# Fitting a minibinder to a phage VRR-NUC protein

How does a small protein cover a greasy patch bordered by both acidic and basic side chains? That is the problem posed by this largely helical site on a VRR-NUC domain containing protein from an uncultured Caudovirales phage.

Target: MEMTESEFKDIIIAVAKRYGWLIHHDLPAQNSRGRWGTHIQGDVGFPDLVLLHPVSGKLYIVELKSDKGKLTPGQKRWMMAFENAGIYNTVLKPNDMEYALYLLTNHQI

Starting 84-residue minibinder: QEEESESEEEAEEYVDEIIEALEDSRMRHVAKMLFRSIKRLAKRLPGEEARELARLLMELIVKIFKRKGFYEDAEKFEKILEKQ

Computed backbone of the complex, before any changes:
């Protein structure tokens, strides 16, 4: 049995919350009326997670994949652009769990 | 070698217990990799922090097991949580 991307994401989000990270992810939320009908226009493939620690100032742009997952062309474009801007970004898979947990628990400045 | 803190040793023992419980679980490959990662991190984390992280991850694994219908595995890990 393999961990799904969604299960991996749940783990990452839970640990990030425990360690005080601000989290942005693009999961649609249906609330009283606005989210489903609102439109955010832009280039496809924005990374799954933005993690910003309000105390340390660390900023991670993260794409999550299952171990079999591949980057789409749009995801590759976004991640290359972040790298060119000098903004750390990475792809994390369940096989990268130790590194992912290191990033999230490394809360010193 | 960094093996002196009693708090760190206690956290490593807790993680080892979880890893042993996972040997027979249906998600053993993935869950074992998760907790082995915690065991390695325990050498750099304060022992209380490592234990709290292991507890959080075990609670998440229990939820995943229950969602997948692996109730016997979930119960095994809930018993470990109750020891704390």
């Amino acid at each position: 049995m393999e961990m799904t991307e969604s299960e991996f994401k749940d783990i990452i989000i839970a640990v990030a919350k425990r360690y005080g990270w601000l989290i942005h992810h693009d999961l649609p939320a249906q609330n009283s009326r606005g989210r489903w009908g609102t439109h955010i226009q832009g280039d496809v493939g924005f990374p799954d997670l933005v993690l910003l620690h309000p105390v340390s100032g660390k900023l991670y742009i993260v794409e999550l994949k299952s171990d079999k997952g591949k980057l789409t062309p749009g995801q590759k474009r976004w991640m290359m652009a972040f790298e060119n801007a000098g903004i750390y970004n990475t792809v994390l898979k369940p096989n990268d769990m130790e590194y992912a947990l290191y990033l999230l628990t490394n809360h010193q400045i | 070698q960094e093996e002196e803190s009693e708090s760190e040793e206690e956290a490593e023992e807790y993680v080892d217990e979880i890893i042993e419980a996972l040997e027979d679980s249906r998600m053993r490959h993935v869950a074992k990799m998760l907790f082995r990662s915690i065991k390695r991190l325990a050498k750099r984390l304060p022992g209380e922090e490592a234990r709290e992280l292991a507890r959080l991850l075990m609670e998440l694994i229990v939820k995943i097991f229950k969602r997948k219908g692996f109730y016997e595995d979930a119960e095994k890990f809930e018993k470990i949580l109750e020891k704390q």

The structures and the effect of every mutation are computed rather than measured. Each design is made from the running best, initially the starting binder, and compared with it. Mutated residues always belong to the binder.

## Design 1

Methionine 33, isoleucine 38 and leucine 53 rest against target Asn95, Leu101 and Val15, respectively. What follows from changing methionine 33 to valine, isoleucine 38 to glutamine and leucine 53 to phenylalanine?

Prediction: Binding is weaker, and the binder cannot be placed reliably. A polar amide or bulky ring may suit the hydrophobic patch poorly, but no mutation can be singled out.

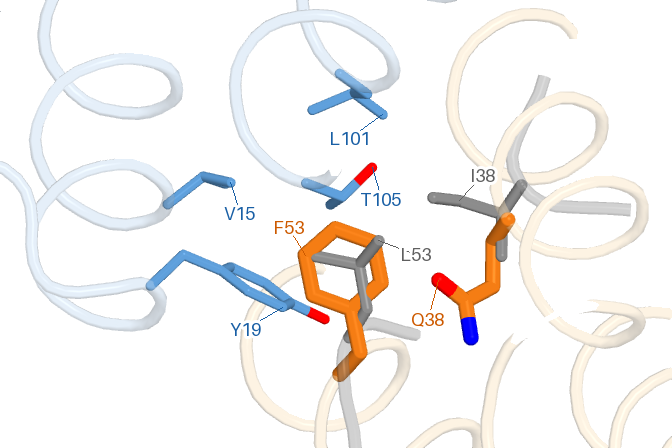
Leucine 53 to phenylalanine and isoleucine 38 to glutamine near target Val15 and Leu101, with old side chains gray, new ones orange and target residues blue. In every panel, a dashed line is a polar contact in that particular model; only those that persist from model to model count as bonds in the text.

## Design 2

Valine 30 contacts target Glu2 and Met3, glutamate 49 hydrogen-bonds to target Tyr19, and leucine 57 grazes the hydrophobic patch. What about valine 30 to leucine, glutamate 49 to arginine and leucine 57 to valine?

Prediction: The trio is expected to diminish binding, and no dependable arrangement emerges. Losing the hydrogen-bond acceptor for Tyr19 is one possible cause.

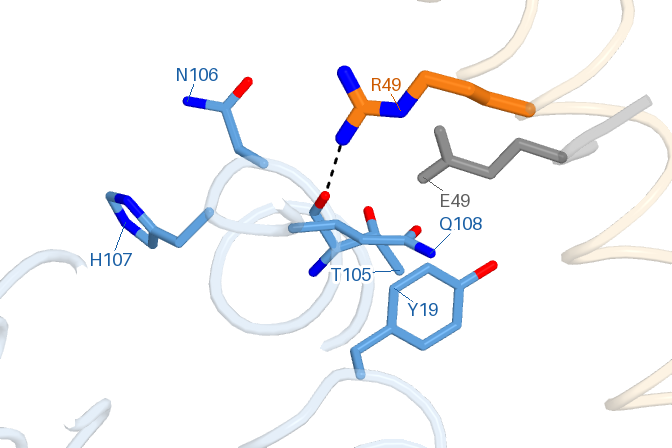
Glutamate 49 to arginine near target Tyr19 and His107.

## Design 3

Arginine 40, on helix 2, forms a salt bridge with target Glu98. What does arginine 40 to lysine do?

Prediction: Binding is about the same. Lysine keeps the positive charge and the bridge, which probably makes it an even trade.

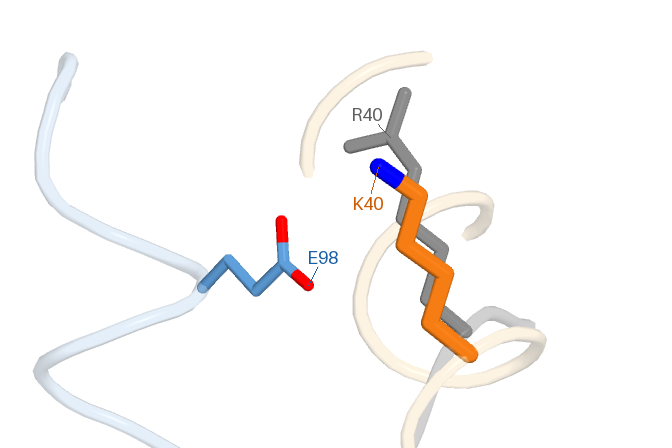
Arginine 40 to lysine beside target Glu98.

## Design 4

And if that same partner of target Glu98 becomes neutral, through arginine 40 to asparagine?

Prediction: Again, binding hardly changes. Asparagine touches Glu98 without a salt bridge, suggesting that the charge pair contributes little. Arginine stays.

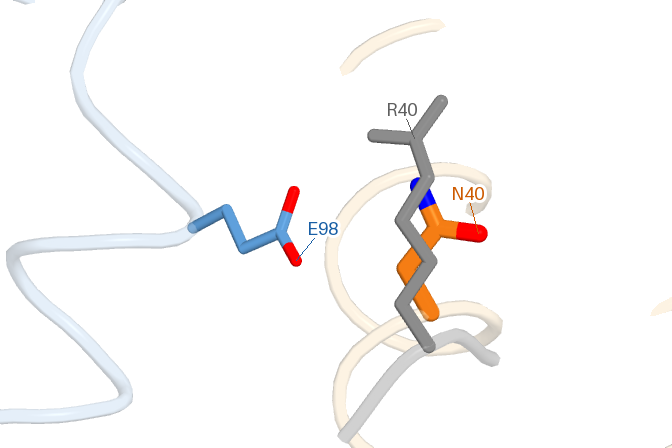
Arginine 40 to asparagine beside target Glu98.

## Design 5

Lysine 68, on helix 3, lies against target Met1 and forms a salt bridge with target Glu7. How does lysine 68 to glutamate fare?

Prediction: Binding is far weaker, with no credible docking position. The reversal likely turns attraction to Glu7 into repulsion.

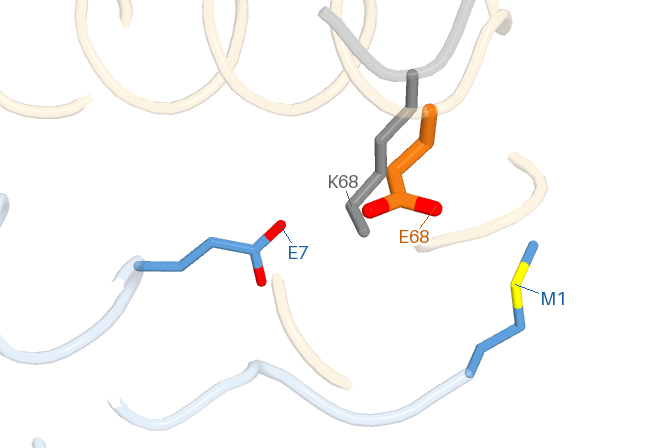
Lysine 68 to glutamate near target Met1 and Glu7.

## Design 6

Leucine 56, on helix 3, covers target Ala14, Val15 and Arg18. What comes of leucine 56 to glutamate?

Prediction: Binding holds roughly steady. Glutamate gives up Ala14 and Val15 but forms a salt bridge with Arg18, while several binder leucines shift their contacts. Gains and losses may cancel. The starting binder remains the running best.

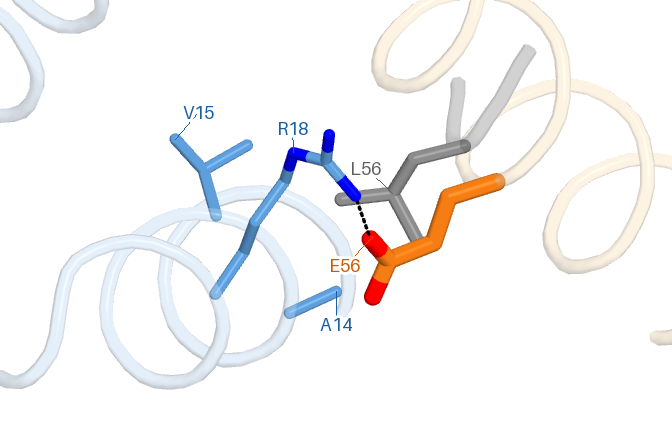
Leucine 56 to glutamate beside target Ala14, Val15 and Arg18.

## Design 7

Serine 25 and arginine 55 have no consistent target partners, while leucine 60 meets target Ile11 and Ala14. What happens with serine 25 to proline, arginine 55 to glutamate and leucine 60 to threonine?

Prediction: Binding is stronger, and all three mutations enter the running best. Thr60 keeps leucine's partners, Pro25 brushes target Met1, and Glu55 makes no lasting contact. Binder Arg26 now engages target Met1, Glu2 and Glu7, although some contacts elsewhere disappear, including binder Glu52's bridge to target Arg18. Proline might steady this end of helix 2, but its effect is not isolated.

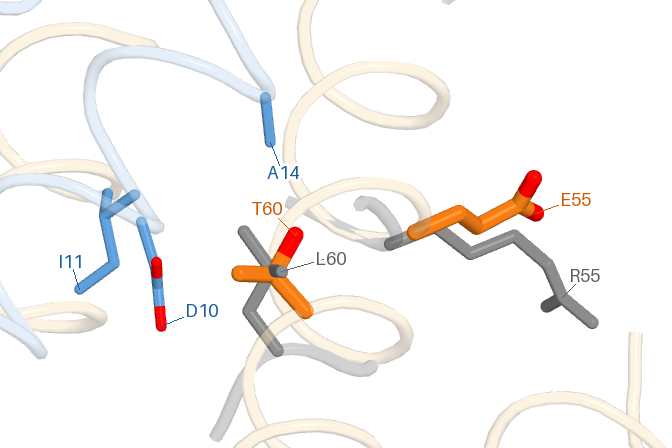
Leucine 60 to threonine and arginine 55 to glutamate, with target Asp10, Ile11 and Ala14.

## Design 8

Arginine 26 touches target Met1, hydrogen-bonds to the target's Glu2 backbone and forms a salt bridge with its Glu7. What is the effect of arginine 26 to lysine?

Prediction: The mutation is expected to diminish binding. Lysine retains Met1 and the Glu7 bridge but loses the backbone bond, and binder His29 lets go of Met1. The flexible lysine may hold the target's N-terminus less snugly.

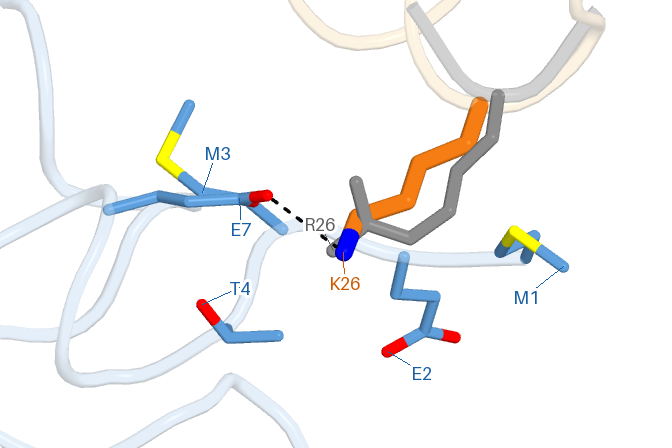
Arginine 26 to lysine near target Met1, Glu2 and Glu7.

## Design 9

Starting again from arginine and its contacts with target Met1, Glu2 and Glu7, what does arginine 26 to histidine bring?

Prediction: Binding is stronger, making this the running best. Histidine lies against Met1 and Glu7 and hydrogen-bonds to Glu7. Neither the salt bridge nor the Glu2 bond therefore seems essential here. The compact ring may simply fit better, while leaving binder His29 in place.

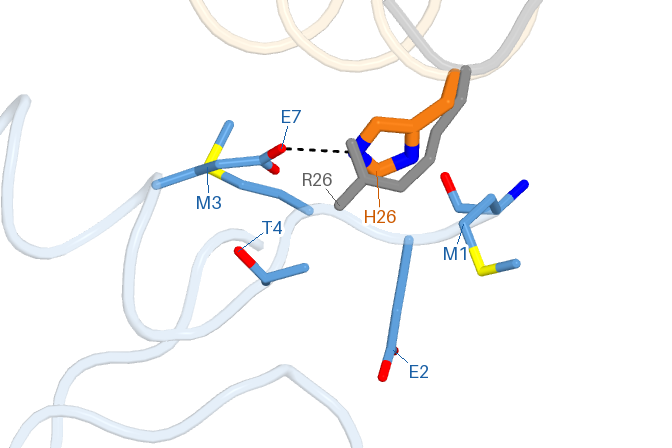
Arginine 26 to histidine near target Met1, Glu2 and Glu7.

## Design 10

Methionine 27 skims target Glu7, leucine 34 sits against target Ile11 and Met97, and leucine 53 meets target Val15. How do methionine 27 to histidine, leucine 34 to isoleucine and leucine 53 to glycine fare together?

Prediction: Binding is much weaker, and the binder's placement is uncertain. Glycine removes a hydrophobic side chain and can loosen a helix, making it a plausible but unproven cause.

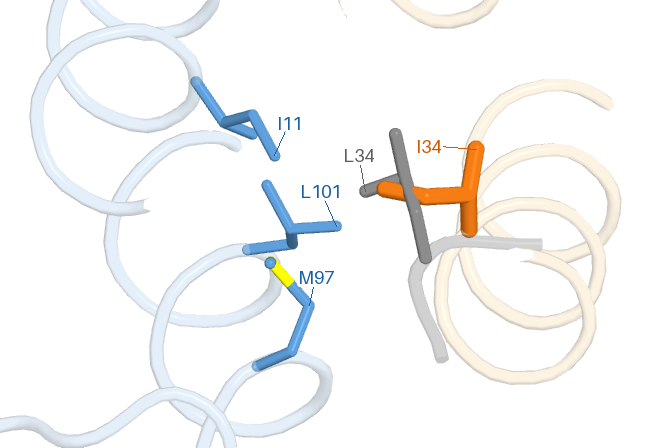
Leucine 34 to isoleucine among target Ile11, Met97 and Leu101.

## Design 11

Methionine 27 and leucine 53 have those same partners, and valine 30 touches target Met3. What results from methionine 27 to lysine, valine 30 to isoleucine and leucine 53 to lysine?

Prediction: The combination is expected to diminish binding sharply, leaving no trustworthy complex. Burying lysine's charge against Val15 could be costly, though the other mutations may contribute.

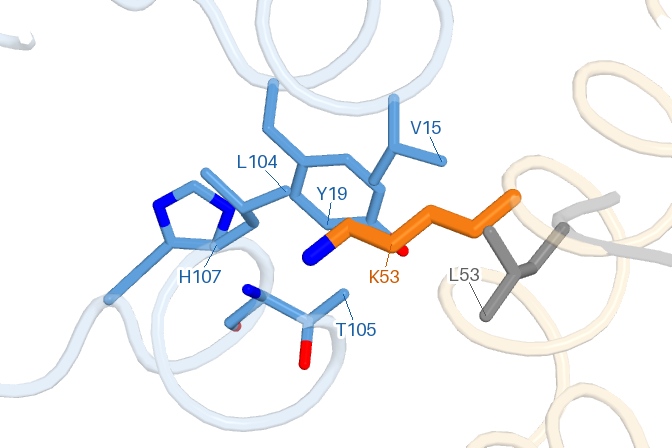
Leucine 53 to lysine, overlaid on the earlier design's pose, near target Val15, Tyr19 and Thr105.

## Design 12

Leucine 34 contacts target Ile11 and Met97, glutamate 52 again pairs with target Arg18, and isoleucine 64 touches target Asp10. What about leucine 34 to alanine, glutamate 52 to lysine and isoleucine 64 to glutamine?

Prediction: Binding is weaker. Ala34 scarcely reaches Met97, and Lys52 cannot form the Arg18 bridge. Gln64 gains a hydrogen bond to the target's Glu7 backbone, apparently too little to offset the losses.

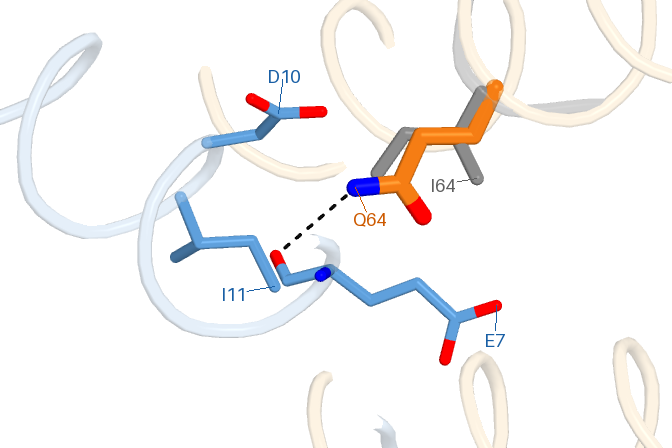
Isoleucine 64 to glutamine near target Glu7, Asp10 and Ile11.

## Design 13

Serine 37, on helix 2, nestles against target Met97 and Glu98. What does serine 37 to alanine do?

Prediction: Binding is essentially unchanged. Alanine keeps both contacts, and binder Arg40 regains its bridge to Glu98. The hydroxyl appears dispensable, but the running best keeps serine.

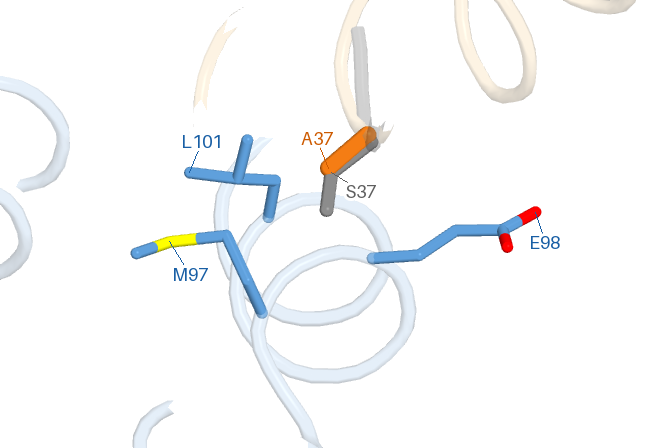
Serine 37 to alanine beside target Met97, Glu98 and Leu101.

## Design 14

Leucine 45, in the loop between helices 2 and 3, only just reaches target Thr105. How does leucine 45 to methionine compare?

Prediction: The mutation is expected to boost binding and joins the running best. Methionine touches Thr105 just as lightly, so the contacts do not explain the gain.

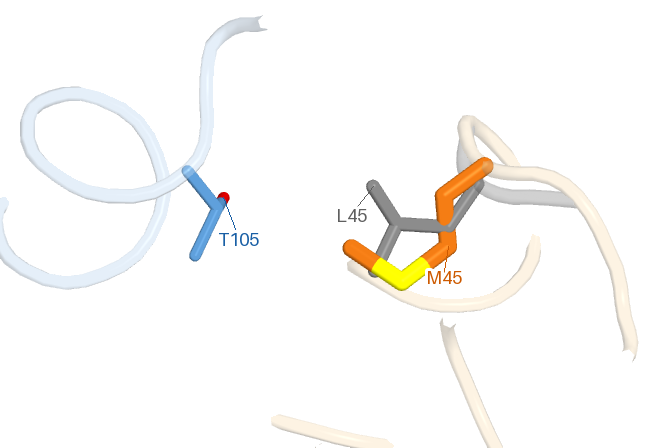
Leucine 45 to methionine near target Thr105.

## Design 15

Serine 7, on helix 1, has no regular contact with the target. What follows from serine 7 to leucine?

Prediction: Binding stays about level, probably because leucine also lies outside the interface. Binder Arg44 gains a salt bridge to target Glu98 without evident benefit, and the mutation is dropped.

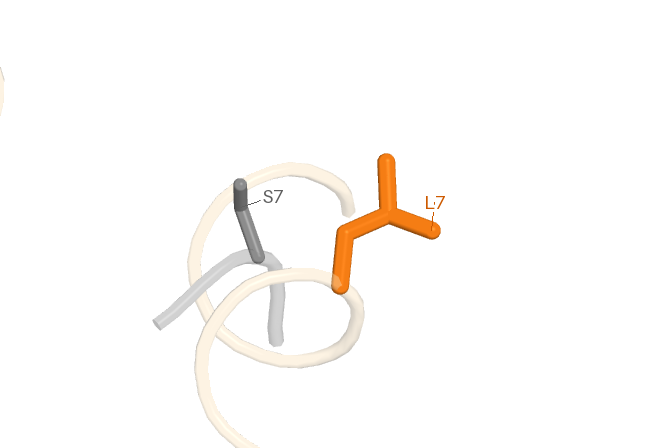
Serine 7 to leucine, with no target residue close enough to draw.

## Design 16

Valine 30, on helix 2, rests on target Met3. What does valine 30 to isoleucine do alone?

Prediction: Binding is little changed, so valine stays. Isoleucine also reaches target Glu7 and binder Arg44 pairs with target Glu98, but binder His29 loses its hydrogen bond to target Met1. This tolerance suggests that one or both lysines caused the loss in design 11.

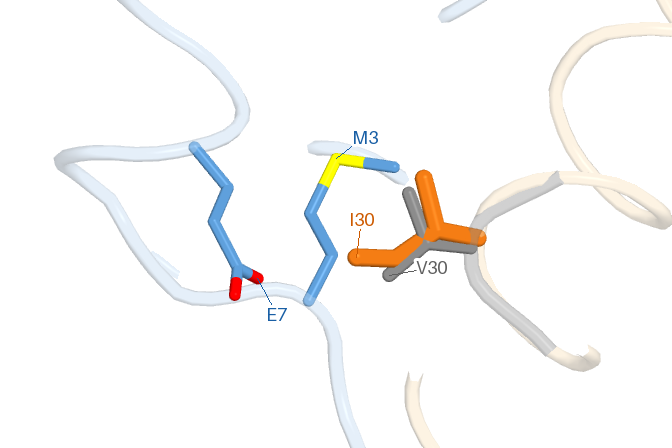
Valine 30 to isoleucine beside target Met3 and Glu7.

## What this target wants

Design 14 is the overall best, with predicted binding far stronger than at the start. It carries serine 25 to proline, arginine 26 to histidine, leucine 45 to methionine, arginine 55 to glutamate and leucine 60 to threonine.

Final sequence: QEEESESEEEAEEYVDEIIEALEDPHMRHVAKMLFRSIKRLAKRMPGEEARELAELLMETIVKIFKRKGFYEDAEKFEKILEKQ

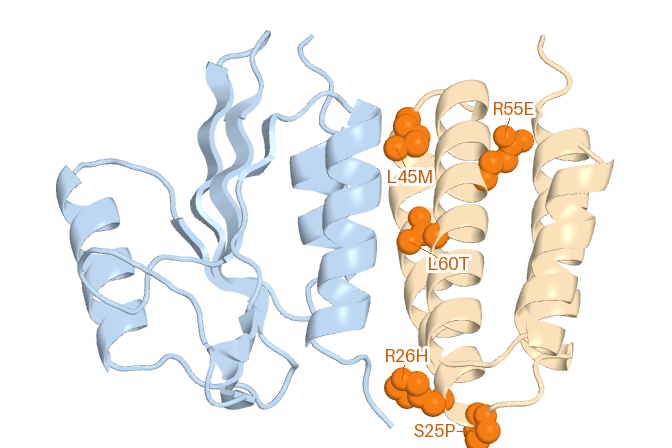
The final complex, with the target pale blue, the binder pale orange and side chains that differ from the start as orange spheres.

The predictions favor a hydrophobic center on helices 2 and 3: binder Leu34 against target Ile11 and Met97, Leu41 against target Leu101 and Tyr102, and Leu53 against target Val15. Every design replacing Leu34 or Leu53 has weaker predicted binding, though each includes other mutations.

At the border, they favor histidine at binder position 26 and lysine at 68, both facing target Glu7, with binder Pro25 and His29 beside target Met1. In the final model, binder Glu49, Glu59 and Arg67 supply polar partners for target Tyr19, Arg18 and Asp10, respectively. Methionine is preferred to leucine at binder position 45, while positions 30, 37, 40 and 56 tolerate the single mutations tried.

The clearest thing to avoid is a negative charge at binder position 68. More tentatively, the predictions argue against shrinking Leu34 or putting glycine, a charge or a bulky ring in place of Leu53.